# Replacements in an antibody Fv against a UPF0033 domain protein

An arginine on a loop of the target, met by both chains of the starting antibody, is the most distinctive residue of this site. The target is a UPF0033 domain-containing protein from Gammaproteobacteria. All structures and outcomes here are computed from models of the complex, and none is measured.

Target sequence: MNDPNQQLPRIAYEEITTHVVTTDVDASGLRCPLPLLRAKQTLRELASGELLRVRATDAGSVRDFYAFAEISGHALEGFCEQDGCYLYLLRKK

Starting Fv: VH: QVQLVQSGAEVKKPGASVKVSCKASGYNFLLFFIHWVRQAPGQGLEWMGYINDNIDRLKYNEKFKGKATMTSDTSASTAYMELSSLRSDDTAVYYCARDSEKDPLVLEYWGQGTTVTVSS VL: DIVMTQSPSTLSASVGDRVTITCKASQSIGDWLAWYQQKPGKAPKLLISDASTLQSGVPSRFSGSGSGTEFTLTISSLQPDDFATYFCQQDDEAPVTFGQGTKLEIK

Here is the predicted structure of the unmutated complex.
């Protein structure tokens, strides 16, 4: 299904999990929109240019993080979906 | 440790308004929803809506649109619910509640309730 | 809105009895169901989430089961502290809706 909301910056699982980041947020098991709440709180604590990796397991997080990046100005620099796991790289604007 | 403390009981005349407060402590207020639930005397529970101003999420049960106004002050970790144009059938206990760690629609912690009595 | 219907509305039982309360949803809600206990003059207390997951600090004599449209709350051996009103609640979608309640009374 080719939807503009699915033009995500996809990278390999090995690449996203070994990426050097400032901090990680594990939002596994959380129902949407709770992963977004955790990520936004963490981003408030980061300096401009710092990088956050988020792990989620609710498929609804894909739409939440895509929309959040478009509105907030934080850059979604990486995405991976594998085995019911959704990983995001977000750079603080 | 999580605690929701509500403002005290109110007695109002028809046509007045009332604002109930819910002060949260023991957790990060920005990470959770505050829900409001009504219980009329001898009756069951009715969900009124929820709010999280950190992500600009506000939802009302359609039954209470125009009657209830929910707001919050995140710097004070406090949620508010205002009822307008009060009628006798607005007499009820009003609870605030915080969602669970995993599900925004499961109500894990509850305030003690605020009784609002509307009488002539 | 999803209508939640509990039965019975009132249940009389003795200490030591096994009791069962039923909750039916007007459409499938998967396992998105919670149970609450409420004593007179007190706020509700969450007992069970996800139809069967017992909350921390809740005695193991409480259990929940079911999925789809039919759910049960069971108390395996009723204790004096268990006389209260019990509500089911669907958390599948907003508006969140509750059953009308089941009052559990001493026989």
């Amino acid at each position: 299904m080719n939807d503009p909301n699915q033009q995500l910056p996809r990278i390999a699982y090995e690449e996203i999990t070994t990426h050097v980041v400032t901090t990680d947020v594990d939002a596994s098991g959380l129902r949407c929109p709770l992963p977004l709440l955790r990520a936004k709180q963490t981003l408030r604590e980061l300096a401009s240019g710092e990088l956050l990796r988020v792990r989620a397991t609710d498929a609804g997080s894909v739409r939440d993080f895509y929309a959040f990046a478009e509105i907030s100005g934080h850059a979604l620099e990486g995405f991976c979906e594998q085995d019911g796991c959704y990983l995001y790289l977000l750079r603080k604007k | 440790q999580v605690q929701l403390v509500q403002s005290g009981a109110e007695v109002k005349k028809p046509g007045a308004s009332v604002k109930v407060s819910c002060k949260a402590s023991g957790y990060n207020f920005l990470l959770f929803f505050i829900h409001w639930v009504r219980q009329a005397p001898g009756q069951g529970l009715e969900w009124m809506g929820y709010i999280n101003d950190n992500i600009d999420r506000l939802k009302y049960n359609e039954k209470f649109k125009g009657k209830a106004t929910m707001t919050s002050d995140t710097s004070a970790s406090t949620a508010y619910m205002e009822l307008s144009s009060l009628r006798s059938d607005d007499t009820a206990v009003y609870y605030c509640a915080r969602d669970s760690e995993k599900d925004p629609l499961v109500l894990e912690y509850w305030g003690q309730g605020t009784t609002v009595t509307v009488s002539s | 809105d999803i209508v939640m219907t509990q039965s019975p509305s009132t249940l009389s039982a003795s200490v030591g009895d096994r009791v069962t309360i039923t909750c039916k949803a007007s459409q499938s809600i998967g396992d998105w169901l919670a149970w609450y206990q409420q004593k007179p003059g007190k706020a509700p207390k969450l007992l069970i989430s996800d139809a069967s997951t017992l909350q921390s600090g809740v005695p193991s004599r409480f259990s929940g089961s079911g999925s789809g449209t039919e759910f049960t709350l069971t108390i395996s051996s009723l204790q004096p502290d268990d006389f209260a009103t019990y509500f089911c609640q669907q958390d599948d979608e907003a508006p969140v809706t509750f059953g009308q309640g089941t009052k559990l009374e001493i026989k």

Numbering runs sequentially along each chain and follows no antibody scheme. Binder residues are labelled heavy or light, and residues with neither label belong to the target.

## Heavy L30F + heavy L31S + light W32Q

This mutant, compared with the starting design, is predicted to reduce affinity for the target. At the start, heavy Leu31 in CDR-H1 lies against Arg38 and Gln41, heavy Leu30 grazes the same helix, and light Trp32 in CDR-L1 rests on the loop arginine, Arg31.

The mutant has no reliably modelled pose. Losing nonpolar surface to serine and glutamine may matter, but no single replacement can be blamed.

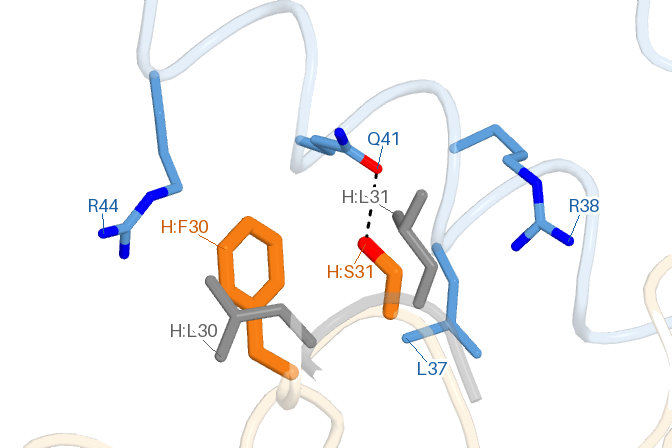
Heavy L30F + L31S near target Leu37, Arg38, Gln41 and Arg44, with old side chains gray, new ones orange and target residues blue. Dashes in these pictures mark polar contacts in a single prediction; some don't hold up in repeat predictions, and the text doesn't count them.

## Heavy F33L + light D92K

With these replacements, the binder is expected to grip the target about as well as before. Heavy Phe33 in CDR-H1 covers Pro33 and Leu37, which the smaller leucine only brushes. In CDR-L3, light Lys92 loses the backbone hydrogen bond between light Asp92 and Arg31.

Heavy Leu31 also loses its hydrogen bond to Arg38, but new packing by heavy Leu30, Asn52 and Ile55 may compensate. The starting design stays in place.

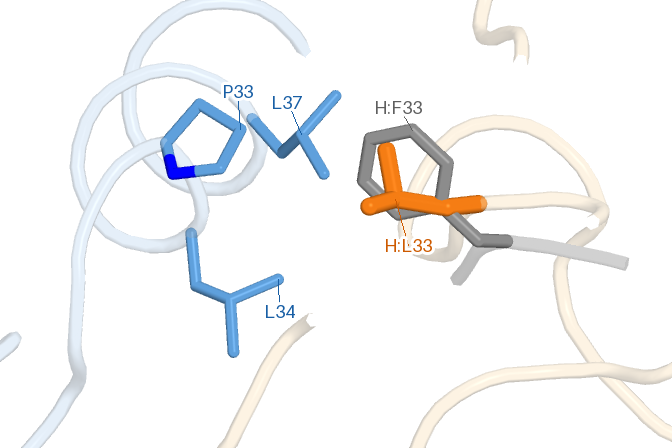
Heavy F33L with target Pro33, Leu34 and Leu37.

## Heavy I55F

Modelling suggests that, upon heavy I55F, the binder loses a great deal of affinity. Heavy Ile55 in CDR-H2 sits on the nonpolar pair Pro33 and Leu37. Phenylalanine is also hydrophobic, but its rigid ring may fit poorly here. That reading is tentative, because the mutant cannot be placed on the target with confidence.

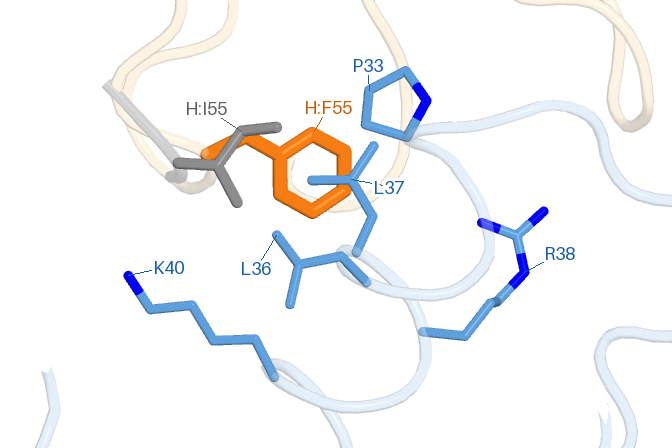
Heavy I55F, laid onto the earlier design's pose, with target Pro33, Leu36, Leu37, Arg38 and Lys40.

## Heavy D99N + heavy E101D + light S52D

These replacements leave the binder's predicted hold tighter than that of the starting design. In CDR-H3, shortening heavy Glu101 to aspartate gives up a salt bridge with Arg38 and leaves only glancing contact with Leu30 and Leu34. Heavy position 99 skims Leu34 before and after, and light position 52 in CDR-L2 makes no lasting contact in either form.

Heavy Leu31 also loses its backbone hydrogen bond to Arg38, so the contacts do not explain the gain. All three replacements are carried forward.

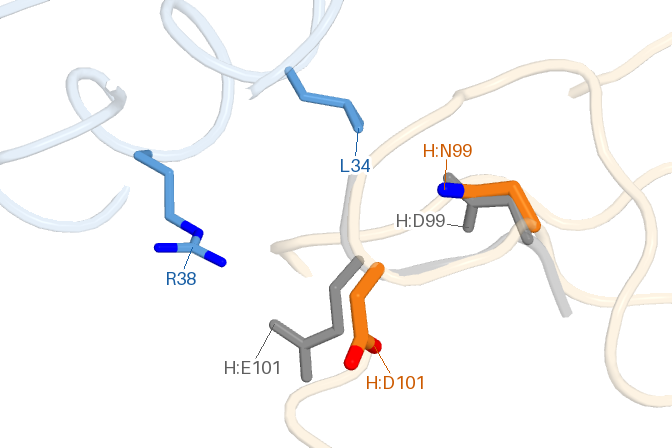
Heavy D99N + E101D with target Leu34 and Arg38.

## Heavy N54D

Predicted affinity for the heavy N54D mutant goes up sharply. In the best design so far, heavy Asn54 in CDR-H2 has no consistent contact with the target. Aspartate forms salt bridges with Lys40 and Arg44, and also packs against Lys40 and shares a backbone hydrogen bond with it.

The old and new side chains are nearly the same size, so the likely cause is the negative charge, set beside two basic residues one helical turn apart. The replacement is kept.

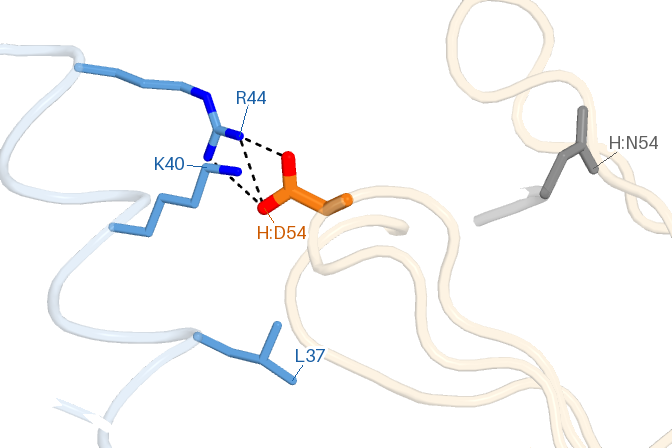
Heavy N54D with target Leu37, Lys40 and Arg44, the old binder laid onto the new pose.

## Heavy P104L

Between heavy P104L and the best design so far, predicted binding strongly favors the existing design. Heavy Pro104 in CDR-H3 nestles against Arg31, Pro33 and Leu34, whereas leucine only grazes Cys32, Pro33 and Leu34. Light Asp91 also loses its salt bridge with Arg31, although heavy Phe33 gains packing on Leu37. The proline ring probably both fits this surface and holds the antibody loop in shape.

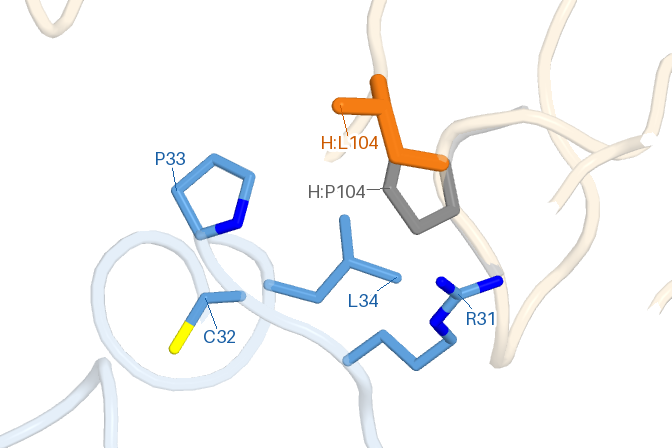
Heavy P104L with target Arg31, Cys32, Pro33 and Leu34.

## Heavy D54N + heavy D101E

This double reversion, compared with the best design so far, is predicted to reduce affinity greatly. Heavy Asn54 gives up the contacts with Lys40 and Arg44, and neighboring heavy Ile55 comes off Pro33 and Leu37. Heavy Glu101 regains its salt bridge with Arg38, which appears to be too little compensation. The result agrees with the effect of heavy N54D alone, though heavy position 101 may share in the loss.

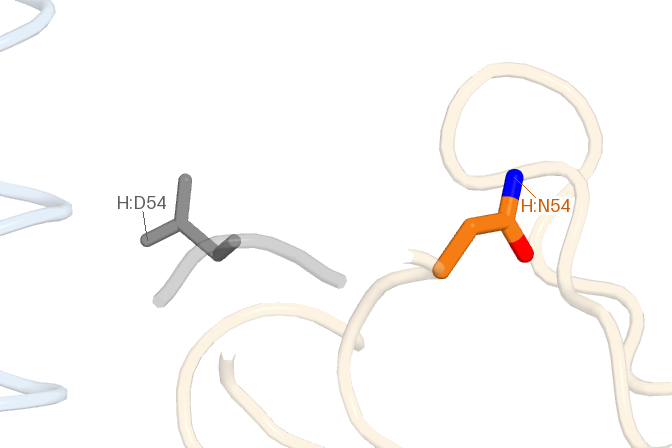
Heavy D54N, the old binder laid onto the new pose, with no target residue close enough to draw.

## Heavy I55V + light D91P

With this pair, the binder is modelled to grip the target far worse. Heavy Ile55 lies against Pro33, Leu36 and Leu37, while valine, one carbon smaller, keeps no stable contact. In CDR-L3, light Pro91 loses both the salt bridge and the backbone hydrogen bond that join light Asp91 to Arg31. Two parts of the interface weaken together, and either could account for the drop.

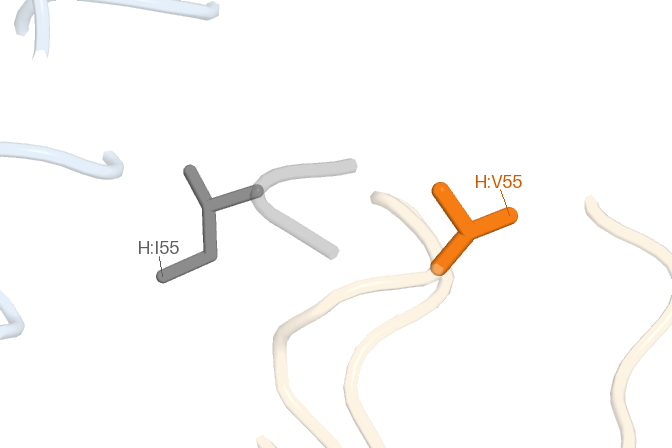
Heavy I55V, the old binder laid onto the new pose, with no target residue near enough to show.

## Heavy I55Y

Modelling suggests that the binder loses affinity upon heavy I55Y. Tyrosine still covers Pro33, Leu36 and Leu37, but heavy Asp54 stops packing against Lys40, heavy Arg57 loses its salt bridge with Asp64, and heavy Asp103 no longer packs against Arg31. Light Asp92 does gain a salt bridge with Arg31.

Together with the phenylalanine result, this suggests that an aromatic ring is too bulky here for the surrounding contacts to settle.

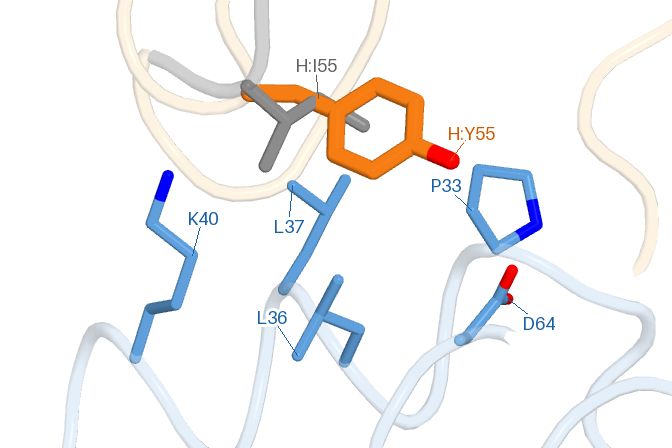
Heavy I55Y with target Pro33, Leu36, Leu37, Lys40 and Asp64.

## Heavy D54T

Predicted affinity for the heavy D54T mutant goes down. Threonine keeps the backbone hydrogen bond to Lys40 and leans on Leu37, but it cannot form the salt bridges with Lys40 and Arg44. The bridge from heavy Arg57 to Asp64 disappears too. As with asparagine, a neutral polar side chain seems a poor substitute for aspartate.

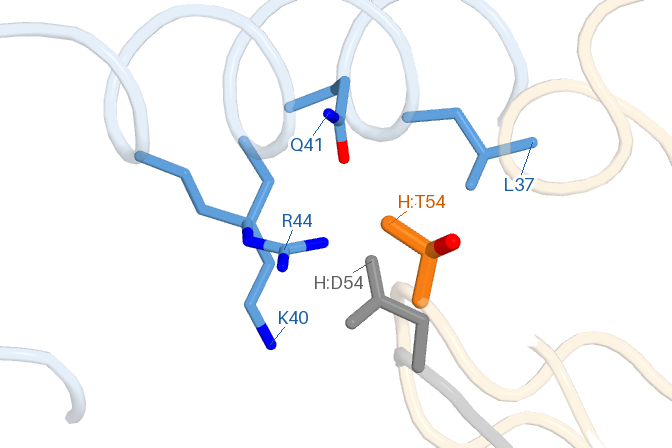
Heavy D54T with target Leu37, Lys40, Gln41 and Arg44.

## Heavy N28R + heavy S100T

Against this mutant, the advantage in computed binding goes to the best design so far. In CDR-H1, heavy Asn28 hydrogen-bonds to Gln41, while arginine lies along Gln41 and reaches Glu45 for a salt bridge. Heavy position 100 in CDR-H3 only brushes Leu34 as either serine or threonine.

Elsewhere, heavy Lys102 loses its packing on target Leu30 and heavy Asn52 gains some on Leu37. The cause of the loss is unclear, but an added salt bridge evidently does not guarantee a better prediction.

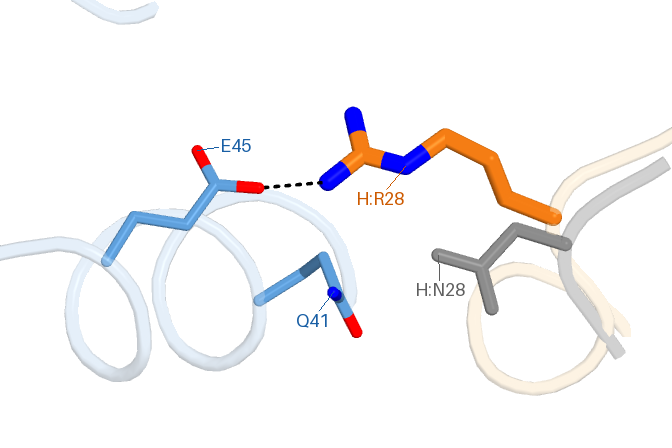
Heavy N28R with target Gln41 and Glu45.

## Heavy N28D + heavy L30D + light W32R

This mutant is predicted to preserve the affinity of the best design so far. Heavy Asp28 keeps the hydrogen bond to Gln41, and heavy Asp30 turns a marginal contact into a salt bridge with Arg44. Light Arg32 rests on Arg31 as tryptophan does, but brings a like charge close, and heavy Asp103 loses its packing there. Gains and costs may cancel, and these replacements are not carried forward.

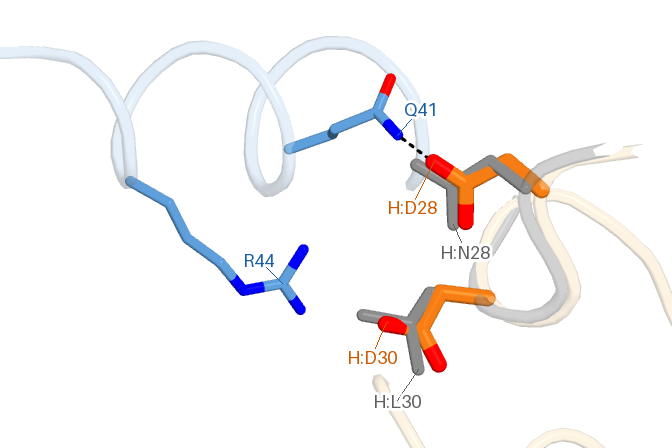
Heavy N28D + L30D with target Gln41 and Arg44.

## Heavy N52S + heavy D54E + heavy N99D

Compared with the best design so far, this combination is predicted to cut affinity severely. Heavy Glu54 keeps the salt bridge with Arg44 and the backbone hydrogen bond to Lys40, and it packs along Leu37, Lys40 and Arg44. However, the salt bridge with Lys40 is gone. Heavy positions 52 and 99 remain at the fringe of Leu37 and Leu34, respectively, while heavy Leu31 and heavy Asp103 lose some packing.

Glutamate may be too long to pair with both basic residues, although the other two replacements could also contribute.

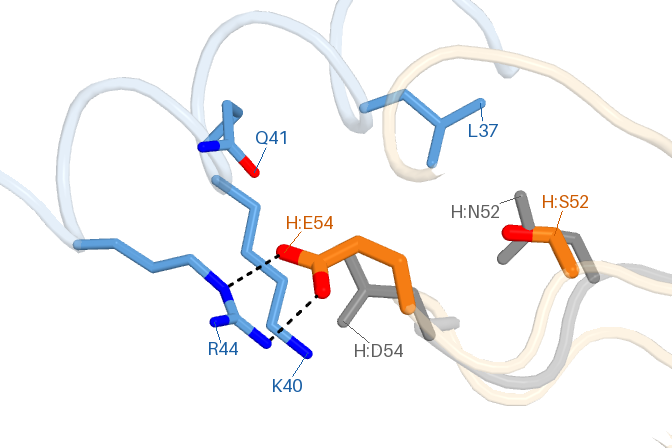
Heavy N52S + D54E with target Leu37, Lys40, Gln41 and Arg44.

## Light W32K + light D91S

With these replacements, the binder is predicted to grip the target better. Light Lys32 takes over the tryptophan's packing against Arg31, placing a positive charge beside it. Light Ser91 keeps the backbone hydrogen bond to Arg31 but gives up the salt bridge.

Both changes look electrostatically unfavorable, so the contacts leave the gain unexplained. Heavy Asp103 still pairs with Arg31, which may make the light-chain acid dispensable. Both replacements are kept.

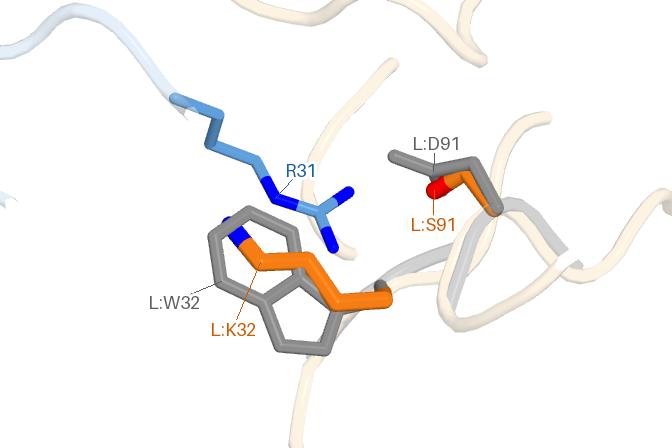
Light W32K + D91S with target Arg31.

## Heavy P104G

Modelling suggests that, upon heavy P104G, the binder loses much of its affinity. Glycine only skims the stretch from Arg31 to Leu34, where proline packs closely. The binder shifts on the target, and heavy Phe33, Tyr50 and Asn52 find new packing, but heavy Leu31 leaves Leu37 and Gln41, and heavy Asp54 loses its backbone hydrogen bond to Lys40.

Both a larger and a smaller residue fare badly here, which points to proline's particular shape and rigidity.

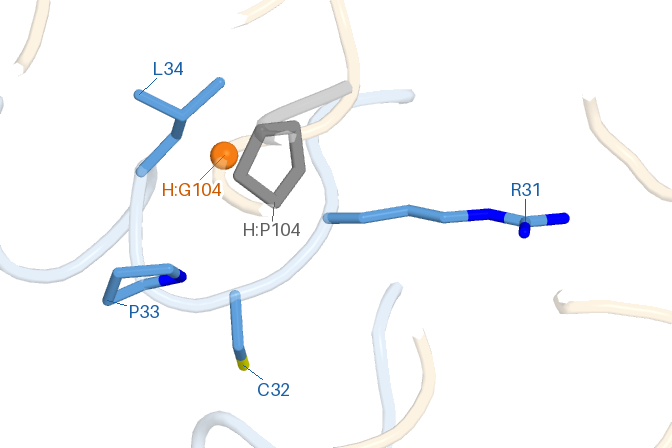
Heavy P104G with target Arg31, Cys32, Pro33 and Leu34.

## The resulting design

The best design overall carries heavy N54D + D99N + E101D and light W32K + S52D + D91S. It is predicted to bind far better than the starting Fv, and its interface is modelled with confidence.

Final Fv: VH: QVQLVQSGAEVKKPGASVKVSCKASGYNFLLFFIHWVRQAPGQGLEWMGYINDDIDRLKYNEKFKGKATMTSDTSASTAYMELSSLRSDDTAVYYCARNSDKDPLVLEYWGQGTTVTVSS VL: DIVMTQSPSTLSASVGDRVTITCKASQSIGDKLAWYQQKPGKAPKLLISDADTLQSGVPSRFSGSGSGTEFTLTISSLQPDDFATYFCQQSDEAPVTFGQGTKLEIK

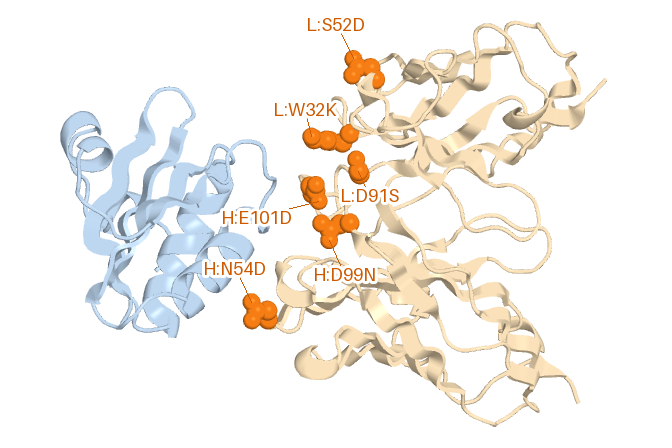
The whole final complex, with the target pale blue, the binder pale orange and side chains that differ from the start as orange spheres.

## What this target wants from a binder

On the target's helix, the predictions favor aspartate at heavy 54, where it pairs with both Lys40 and Arg44. The adjoining nonpolar patch of Pro33, Leu36 and Leu37 is best served by isoleucine at heavy 55. Heavy Leu31 and heavy Phe33 add hydrophobic packing, and heavy Arg57 bridges to Asp64.

At the target's loop, they favor proline at heavy 104. Arg31 is held by a salt bridge from heavy Asp103 and by backbone hydrogen bonds with heavy Lys102, light Ser91 and light Asp92. Light Lys32 and light Ser91 are supported only as a pair, and heavy Asn99, heavy Asp101 and light Asp52 only as a group.

The predictions argue against asparagine or threonine at heavy 54, aromatic rings at heavy 55, and leucine or glycine at heavy 104. Glutamate at heavy 54, valine at heavy 55 and proline at light 91 are also suspect, though each appears only alongside other replacements. Added salt bridges to Arg38 or Glu45 come with no predicted gain in these mutants, so where a charge sits seems to matter more than how many pairs it adds.